# An antibody Fv against ribosomal protein bL25

The binder covers a surface of Marinomonas large ribosomal subunit protein bL25 (rplY) where strands, a short helix and a charged loop lie side by side. It is an antibody Fv, with a heavy chain (HC) and a light chain (LC). All structures and effects on binding here are a prediction model's plausible guesses, not measurements.

Target: MSLSINAVARTQEGKGASRRLRNEGLVPAVIYGGETAPVSISFKDNELLKAVGTPGFLTGLVEVTVEGKTEQVLVKALQRHPSTGAVMHMDLQRAQADKAITTRVPLSFINAAQSEGVSKQGGRLTVESKLAEVRCLPANLPEVLTVDVIKGQLDQIFHLSDVILPEGVELVSLLKGEDHDQPIARIGKSKR

Starting binder: VH: QVQLVQSGAEVKKPGASVKLSCKASGYTFTKYYINWVRQAPGKGLEWIARINPNSGKTYYNEKFKGRATLTADKSTSTAYMQLSSLRSEDTAVYFCARDTYYYDSGLYDEYFDYWGQGTTVTVSS VL: DIVMTQSPSSLSASVGDRVTITCKASQDISSYVAWYQQKPGKAPKALIYAASSLQSGVPDRFTGSGSGTDFTLTISSLQPEDFADYFCQQSYNTPYTFGGGTKVEIK

Structure prediction before any mutation:
């Protein structure tokens, strides 16, 4: 499901122009990629704050409307003020329907409490990777990838190959062979 | 300090085979892949294959599959590449290179951080 | 196979010049790009990995940028030891492939 937000084109760039925009309650951003030149835009700070808090905005496809024209994009970078957390800048990549994209997708680990490792063997699931990098067409981009750990035992390590993949979705690391099957979680002893 | 020391220059006739060596030191040999890359005179770099020295598992550029054979000897920390059915087009400098990928490596950081000095292979009649 | 199209193939520059070299990938390779320097008769030396990360021991006048398909190596102020060949490389998928190279010559 696409989320949407309105933006305004901007012609002035550079660090001085960006500071002035932020002082006026606007957040500078750039749309790049695809067959067209990069476009400098701005968002209203209050609208962007709401959008960033919406699930799927930072990890999925977003529709950005600039002067009545809509583009599908992915959030590729987001810069925050180190003390206030305010969004200071965003980089957005155009998604073309017929071209594969590479982006990071959240992992969801399910059934840990029901696993023998956790329920009977005193283990706790430790998540080592919260994201996995995927390759797919934009229409196939999942909001989340699931790892079912129901059969987990104490000291078991789960790997990228344990991720449940929808049709048309590939894990980038596994394209290079099975010895790129990195660990993503483990059931180990609880330490307190 | 990491070092990859390669065997000396080779002169071969068409149809022969060559076996090149790459001795590693200064790190745990089995924790990093070894790649082989060649450079023909005045040309760019061409990846041939890689080997996981721990498992012995290999991955070949399809262009070289059937002619190139990679092996590794854990006891001597030495990787080998044999190239058979040599042709004049195989005249090149052959490099071994350490791959930064290992089980715990970070995202995007697979690249060749240390290279051997190269071995010149000349194929001529 | 992923094609890395590197430009220019050669350039002439003076000490102190700013030099920019580009690579374009034939598909989205995210940030799986490294840059190497190679001097005549020598092995390549890594400069940049992960598109923009500086290899240990490499001067900070070298910077890498880009993501997706378009990548750039910049030398902010060329030094005498920087006259060499430069190559980009993708590590997104096998076979790993290199750009055609850029020869940086003294003017």
């Amino acid at each position: 499901m696409s989320l949407s937000i309105n933006a305004v084109a901007r012609t002035q760039e550079g660090k001085g122009a960006s500071r002035r925009l932020r002082n006026e309650g606007l957040v500078p951003a750039v749309i790049y990629g695809g067959e067209t030149a990069p476009v400098s835009i701005s968002f209203k700070d209050n609208e962007l704050l709401k959008a960033v808090g919406t699930p799927g905005f930072l990890t999925g496809l977003v529709e950005v409307t600039v002067e009545g024209k809509t583009e599908q994009v992915l959030v590729k970078a987001l810069q925050r003020h180190p003390s206030t957390g305010a969004v200071m800048h965003m980089d957005l990549q155009r998604a073309q329907a017929d071209k594969a994209i590479t982006t990071r997708v959240p992992l969801s680990f399910i059934n840990a409490a029901q696993s023998e490792g956790v329920s009977k063997q005193g283990g706790r699931l430790t998540v080592e990777s919260k994201l996995a990098e995927v390759r797919c067409l934009p229409a196939n981009l999942p909001e989340v990838l699931t790892v079912d750990v129901i059969k987990g035992q104490l000291d078991q390590i789960f790997h990228l190959s344990d991720v449940i993949l929808p049709e048309g979705v590939e894990l980038v690391s596994l394209l290079k062979g099975e010895d790129h099957d990195q660990p993503i979680a483990r059931i180990g002893k609880s330490k307190r | 300090q990491v070092q990859l020391v390669q065997s000396g220059a080779e002169v071969k006739k068409p149809g022969a085979s060559v076996k090149l060596s790459c001795k590693a030191s200064g790190y745990t040999f089995t924790k990093y892949y070894i790649n082989w890359v060649r450079q023909a005179p005045g040309k760019g770099l061409e990846w041939i294959a890689r080997i996981n020295p721990n498992s012995g598992k290999t991955y070949y550029n399809e262009k070289f599959k059937g002619r190139a054979t990679l092996t590794a000897d854990k006891s001597t920390s030495t990787a080998y590449m044999q190239l058979s059915s040599l042709r004049s087009e195989d005249t090149a400098v052959y490099f071994c290179a350490r791959d930064t990928y290992y089980y715990d490596s970070g995202l995007y950081d697979e690249y060749f951080d240390y290279w051997g000095q190269g071995t010149t292979v000349t194929v001529s009649s | 196979d992923i094609v890395m199209t590197q430009s220019p193939s050669s350039l002439s520059a003076s000490v102190g010049d700013r030099v920019t070299i580009t690579c374009k990938a034939s598909q989205d390779i995210s940030s799986y790009v490294a840059w190497y320097q190679q001097k005549p008769g020598k092995a390549p030396k890594a400069l940049i990995y992960a598109a923009s990360s500086l290899q240990s021991g490499v001067p900070d006048r070298f910077t890498g940028s880009g993501s997706g398909t378009d990548f750039t190596l910049t030398i902010s102020s060329l030094q005498p030891e920087d006259f060499a060949d430069y190559f980009c490389q993708q590590s997104y998928n096998t076979p790993y492939t290199f750009g055609g190279g850029t020869k940086v010559e003294i003017k």

Numbering runs sequentially along each chain rather than by an antibody scheme, and residues without HC or LC belong to the target.

At the start, the light chain covers the strands and helix. LC Tyr92 lies against Thr102, Arg135, Val172 and Leu175, while LC Ser30 and LC Tyr32 hydrogen-bond to Glu133. The heavy chain meets Lys176 and the loop from Gly177 to Pro183.

## LC CDR3 and the rim of the interface

Under the first design, HC Ser55→Arg/HC Asp109→Pro/LC Asn93→Asp, the interface is predicted to become neither stronger nor weaker. Neither heavy-chain position holds a lasting target contact, before or after. LC Asp93 rests on Leu175 as the similarly shaped asparagine does, and its new charge finds no partner. The starting design stays.

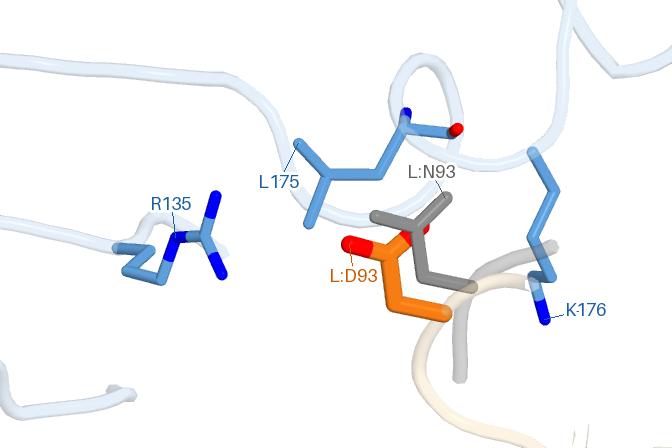
LC Asn93→Asp near target Arg135, Leu175 and Lys176, with the old side chain gray, the new one orange and target residues blue. These views use one predicted model apiece and draw its polar contacts as dashes; a bond that most other predictions lack is treated as absent in the text.

HC Tyr103→Trp/LC Asn93→Asp is expected to make the binder neither tighter nor looser than the start. HC Tyr103, in CDR3, hydrogen-bonds to His159 and leans on Pro183, whereas tryptophan, bulkier and without the hydroxyl, keeps neither contact. LC Asp93 again touches Leu175. The tie suggests that the lost contacts contribute little, and neither substitution is kept.

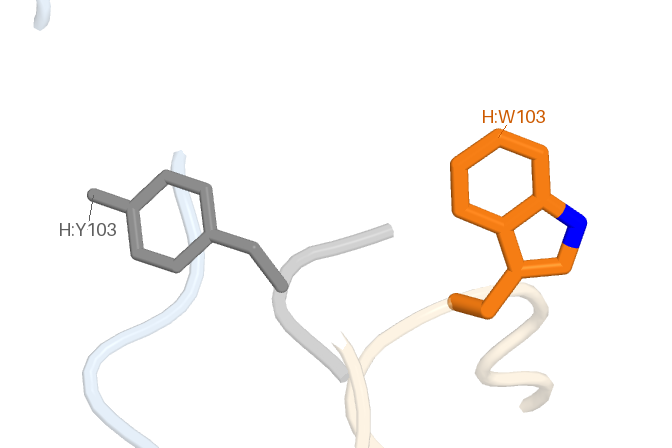
HC Tyr103→Trp, with the old binder laid onto the new pose and no target residue near enough to draw.

HC Lys31→Ser/LC Lys24→Arg/LC Asn93→Asp is predicted to be neutral for binding. The two CDR1 positions have no stable hold on the target in either form. This time LC Asp93 adds a salt bridge to Arg135, but contacts also shift elsewhere, and LC Asp28 loses its hydrogen bond to Gln93. A new salt bridge need not bring a net gain, and the start remains the best design so far.

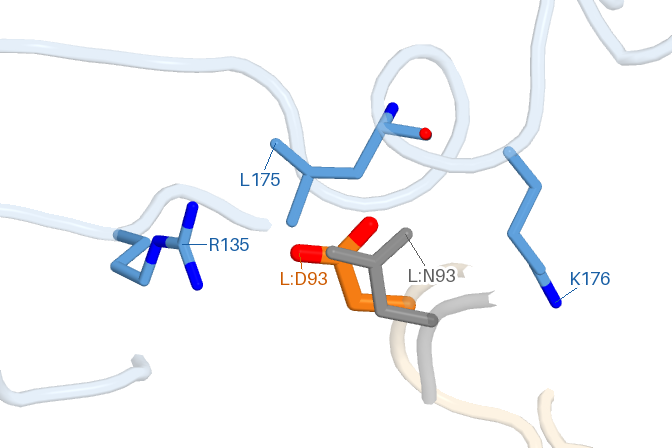
LC Asn93→Asp beside target Arg135, Leu175 and Lys176.

## The heavy chain along the charged loop

Against the best design so far, HC Tyr101→Trp/HC Asp109→Pro/LC Asn93→Asp wins slightly on predicted binding. In CDR3, HC Trp101 keeps the tyrosine's packing against His180 but gives up Gln182. HC Pro109 stays off the target, though proline may stiffen the loop, and LC Asp93 pairs with Arg135 while touching Leu175. No single substitution can take the credit, and all three are carried forward.

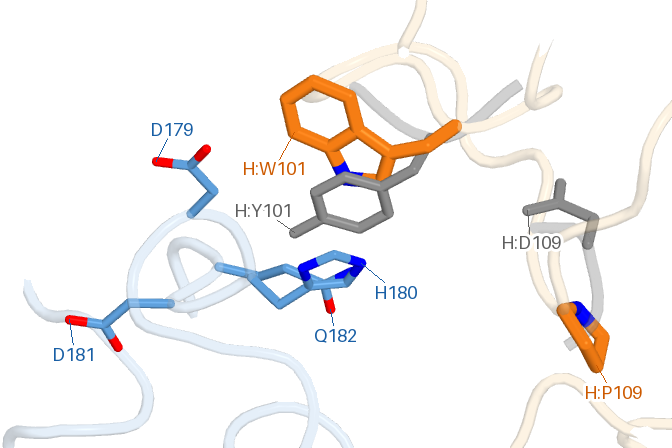
HC Tyr101→Trp/HC Asp109→Pro with target Asp179, His180, Asp181 and Gln182.

Under HC Tyr59→Gln, the modelled interface becomes weaker. This CDR2 tyrosine lies against Gly177, while glutamine only grazes Lys176. Glycine leaves its backbone exposed, and a flat ring probably covers it better than a flexible polar side chain does. The tyrosine stays.

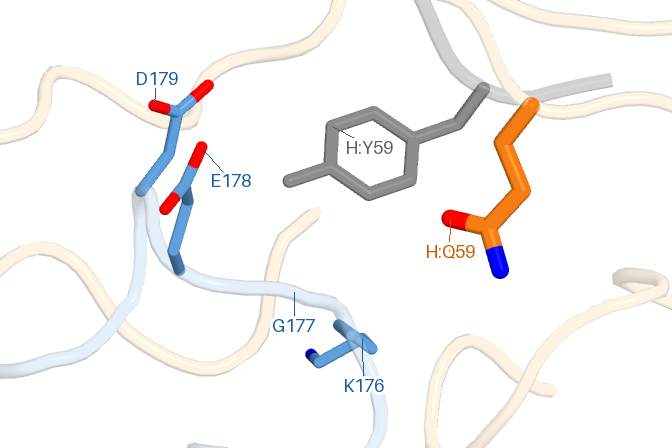
HC Tyr59→Gln beside target Lys176, Gly177, Glu178 and Asp179.

HC Tyr103→Trp/LC Gln27→Pro is computed to leave the binder neither tighter nor looser than the best design so far. Tryptophan merely brushes Pro183, where the tyrosine packs, and the proline in LC CDR1 drops a glancing contact with Arg135. Gains elsewhere, such as HC Trp101 reaching Gln182, may offset these losses. The pair is set aside.

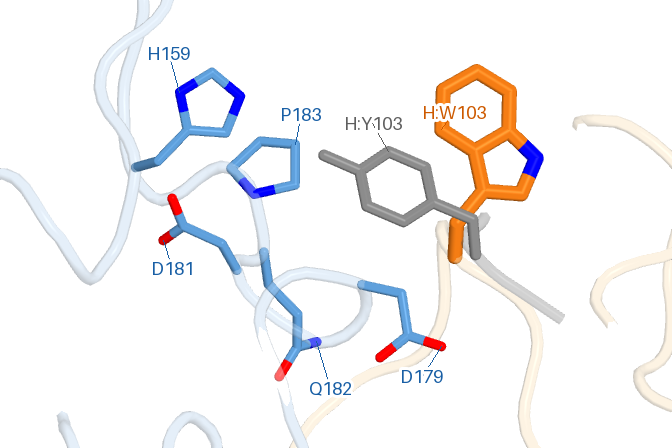
HC Tyr103→Trp with target His159, Asp179, Asp181, Gln182 and Pro183.

HC Trp101→Tyr/LC Thr94→Tyr is slightly favorable for predicted binding. The restored HC Tyr101 still lies against His180 and now hydrogen-bonds to the backbone of Asp179. In LC CDR3, a threonine that only skims Leu175 gives way to a ring resting on Lys176, whose long aliphatic stem suits aromatic packing. Either substitution could explain the small gain, and both enter the best design so far.

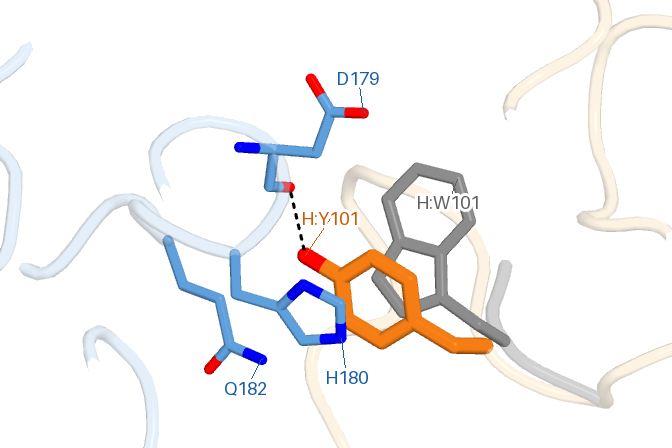
HC Trp101→Tyr beside target Asp179, His180 and Gln182.

Against that design, HC Asn52→Arg/HC Asp104→Leu is expected to lose on binding. In CDR2, HC Asn52 hydrogen-bonds to Asp179, and arginine replaces this with packing and a salt bridge. However, HC Tyr33 stops packing against Asp179 and HC Arg50 loses its bond to the Lys176 backbone, so the longer side chain may disturb its neighbors. HC position 104 has no lasting target contact either way, but its lost charge could also matter. Both substitutions are dropped.

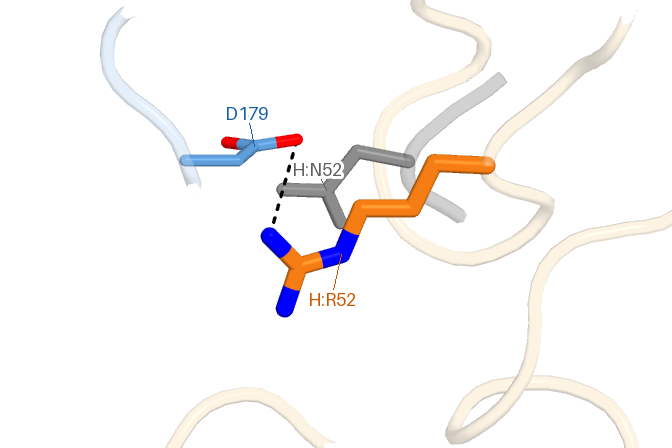
HC Asn52→Arg beside target Asp179.

## LC CDR3 between strand and helix

Under LC Asp93→Trp, the interface is predicted to become far weaker. In the best design so far, the aspartate touches Leu175 without bridging to Arg135. With tryptophan, the binder cannot be placed reliably, so there are no new contacts to interpret. A large ring plausibly does not fit here, and the substitution is discarded.

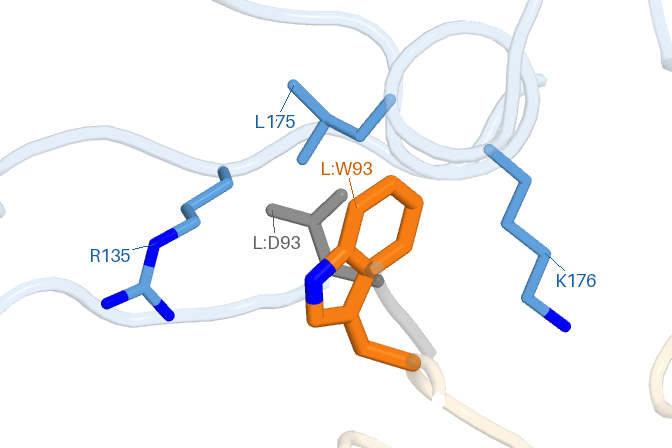
LC Asp93→Trp with target Arg135, Leu175 and Lys176.

LC Asp93→Glu/LC Tyr94→Thr is predicted to make a tighter binder than the best design so far. Glutamate keeps the Leu175 contact and forms a salt bridge to Arg135. Its extra methylene may ease a pairing that aspartate makes only in some designs. The restored LC Thr94 keeps the packing against Lys176 and adds hydrogen bonding to the Leu175 backbone, partly through its own backbone. HC Glu110 loses its salt bridge to Lys176, so there are trade-offs. The two substitutions share the credit and are carried forward.

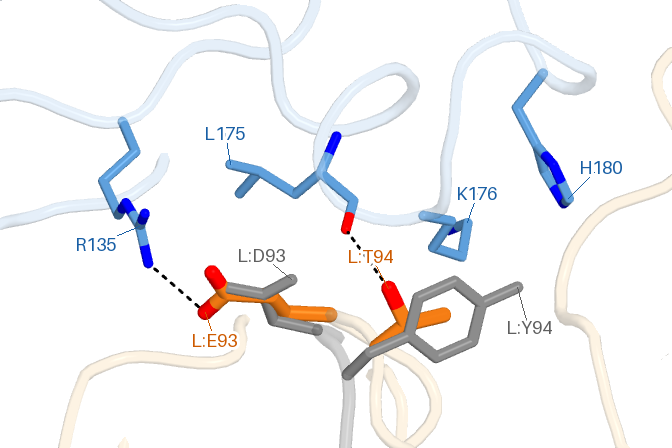
LC Asp93→Glu/LC Tyr94→Thr with target Arg135, Leu175, Lys176 and His180.

## HC CDR3 around His180 and Gln182

HC Tyr101→Trp/HC Ser105→Pro is neutral for computed binding. In the best design so far, HC Tyr101 lies against His180 and hydrogen-bonds to Gln182. Tryptophan keeps only the packing, and HC position 105 holds no target contact as serine or proline. HC Tyr33 gains contacts with Asp179 and His180, which may compensate. Neither substitution is kept.

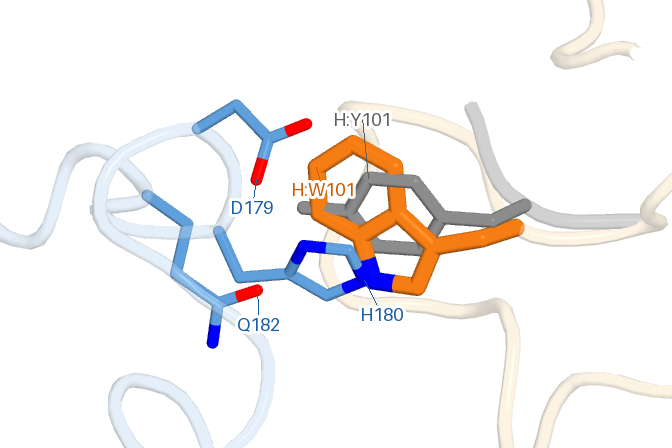
HC Tyr101→Trp beside target Asp179, His180 and Gln182.

Against the best design so far, HC Tyr101→Leu is expected to tie on binding. Leucine, lacking both ring and hydroxyl, engages neither His180 nor Gln182, while HC Tyr33 again settles against His180. An aromatic side chain at HC position 101 therefore seems dispensable, but with no gain the tyrosine stays.

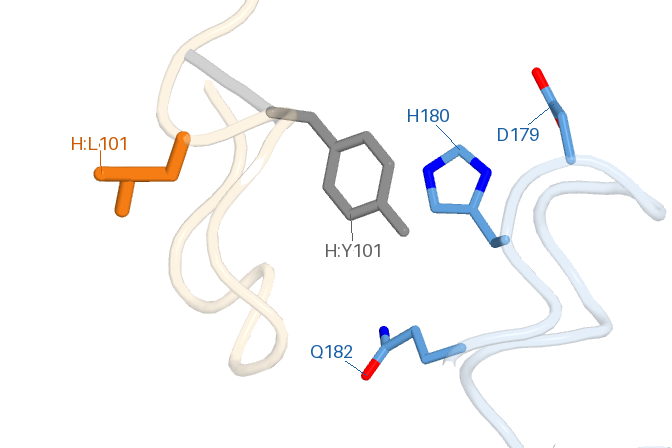
HC Tyr101→Leu beside target Asp179, His180 and Gln182.

Under HC Tyr101→Trp alone, the modelled interface becomes neither stronger nor weaker. The indole lies against His180 and Gln182 but does not make the tyrosine's hydrogen bond. Isolated in this background, the larger ring offers no apparent advantage and is not adopted.

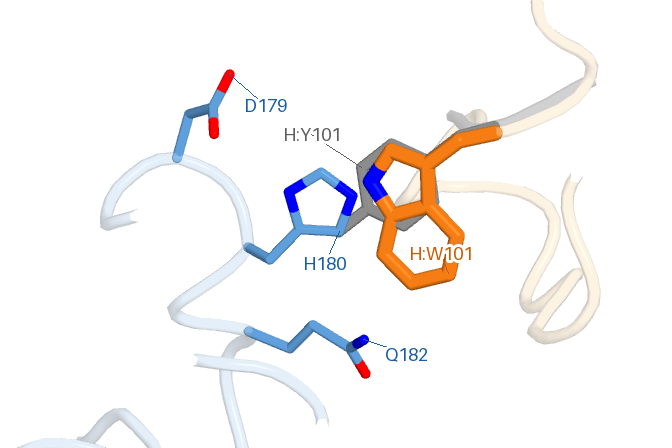
HC Tyr101→Trp with target Asp179, His180 and Gln182.

HC Tyr101→Trp/HC Leu107→Gly is predicted to make the binder neither tighter nor looser. Here tryptophan loses the tyrosine's hold on His180 and Gln182. HC Gly107 just grazes Gln182, where the leucine has no lasting contact. The tie again suggests a tolerant stretch of CDR3, and the best design so far is unchanged.

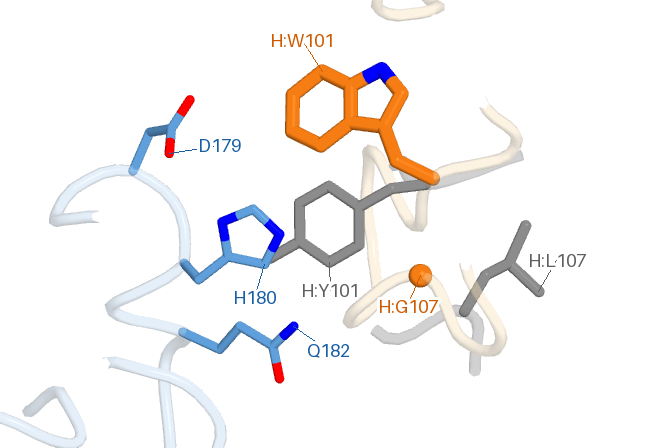
HC Tyr101→Trp/HC Leu107→Gly with target Asp179, His180 and Gln182.

## The whole interface

The best design overall is the one produced by LC Asp93→Glu/LC Tyr94→Thr: VH: QVQLVQSGAEVKKPGASVKLSCKASGYTFTKYYINWVRQAPGKGLEWIARINPNSGKTYYNEKFKGRATLTADKSTSTAYMQLSSLRSEDTAVYFCARDTYYYDSGLYPEYFDYWGQGTTVTVSS VL: DIVMTQSPSSLSASVGDRVTITCKASQDISSYVAWYQQKPGKAPKALIYAASSLQSGVPDRFTGSGSGTDFTLTISSLQPEDFADYFCQQSYETPYTFGGGTKVEIK

After the reversions, it differs from the start only by HC Asp109→Pro/LC Asn93→Glu. Its predicted binding is far better than the start's, with moderate confidence in the modelled interface. Neither substitution is tested alone, so their separate shares are unknown.

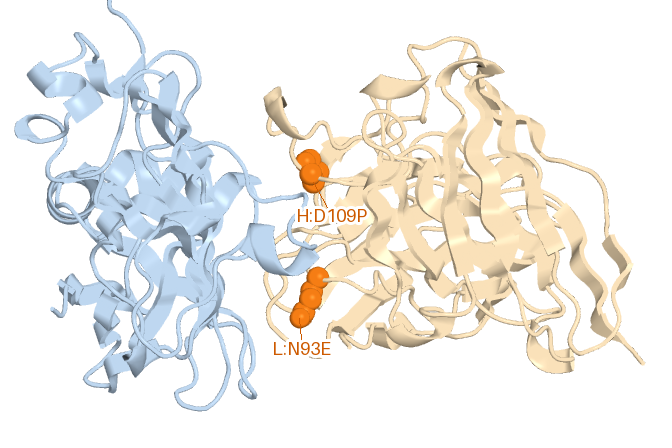
The whole final complex, with the target pale blue, the binder pale orange and the side chains that differ from the start as orange spheres.

On the strands and helix, the predictions favor an acidic side chain at LC position 93 that reaches Arg135 while lying against Leu175. Glutamate fares best, paired with LC Thr94 bonding to the Leu175 backbone. Around them, LC Tyr92, LC Tyr32 and LC Tyr96 supply aromatic packing, and LC Asp28 and LC Ser30 supply hydrogen bonds, though none of these is varied.

Along the charged loop, the predictions favor a ring at HC position 59 over Gly177. The best design also keeps HC Arg50 paired with Asp179, HC Glu110 bonded to His180 and proline at HC position 109. HC position 101 accepts tyrosine, tryptophan or leucine, and HC position 103 either of those aromatics. The changes to avoid, as modelled, are glutamine at HC position 59, the combination HC Asn52→Arg/HC Asp104→Leu and, above all, tryptophan at LC position 93.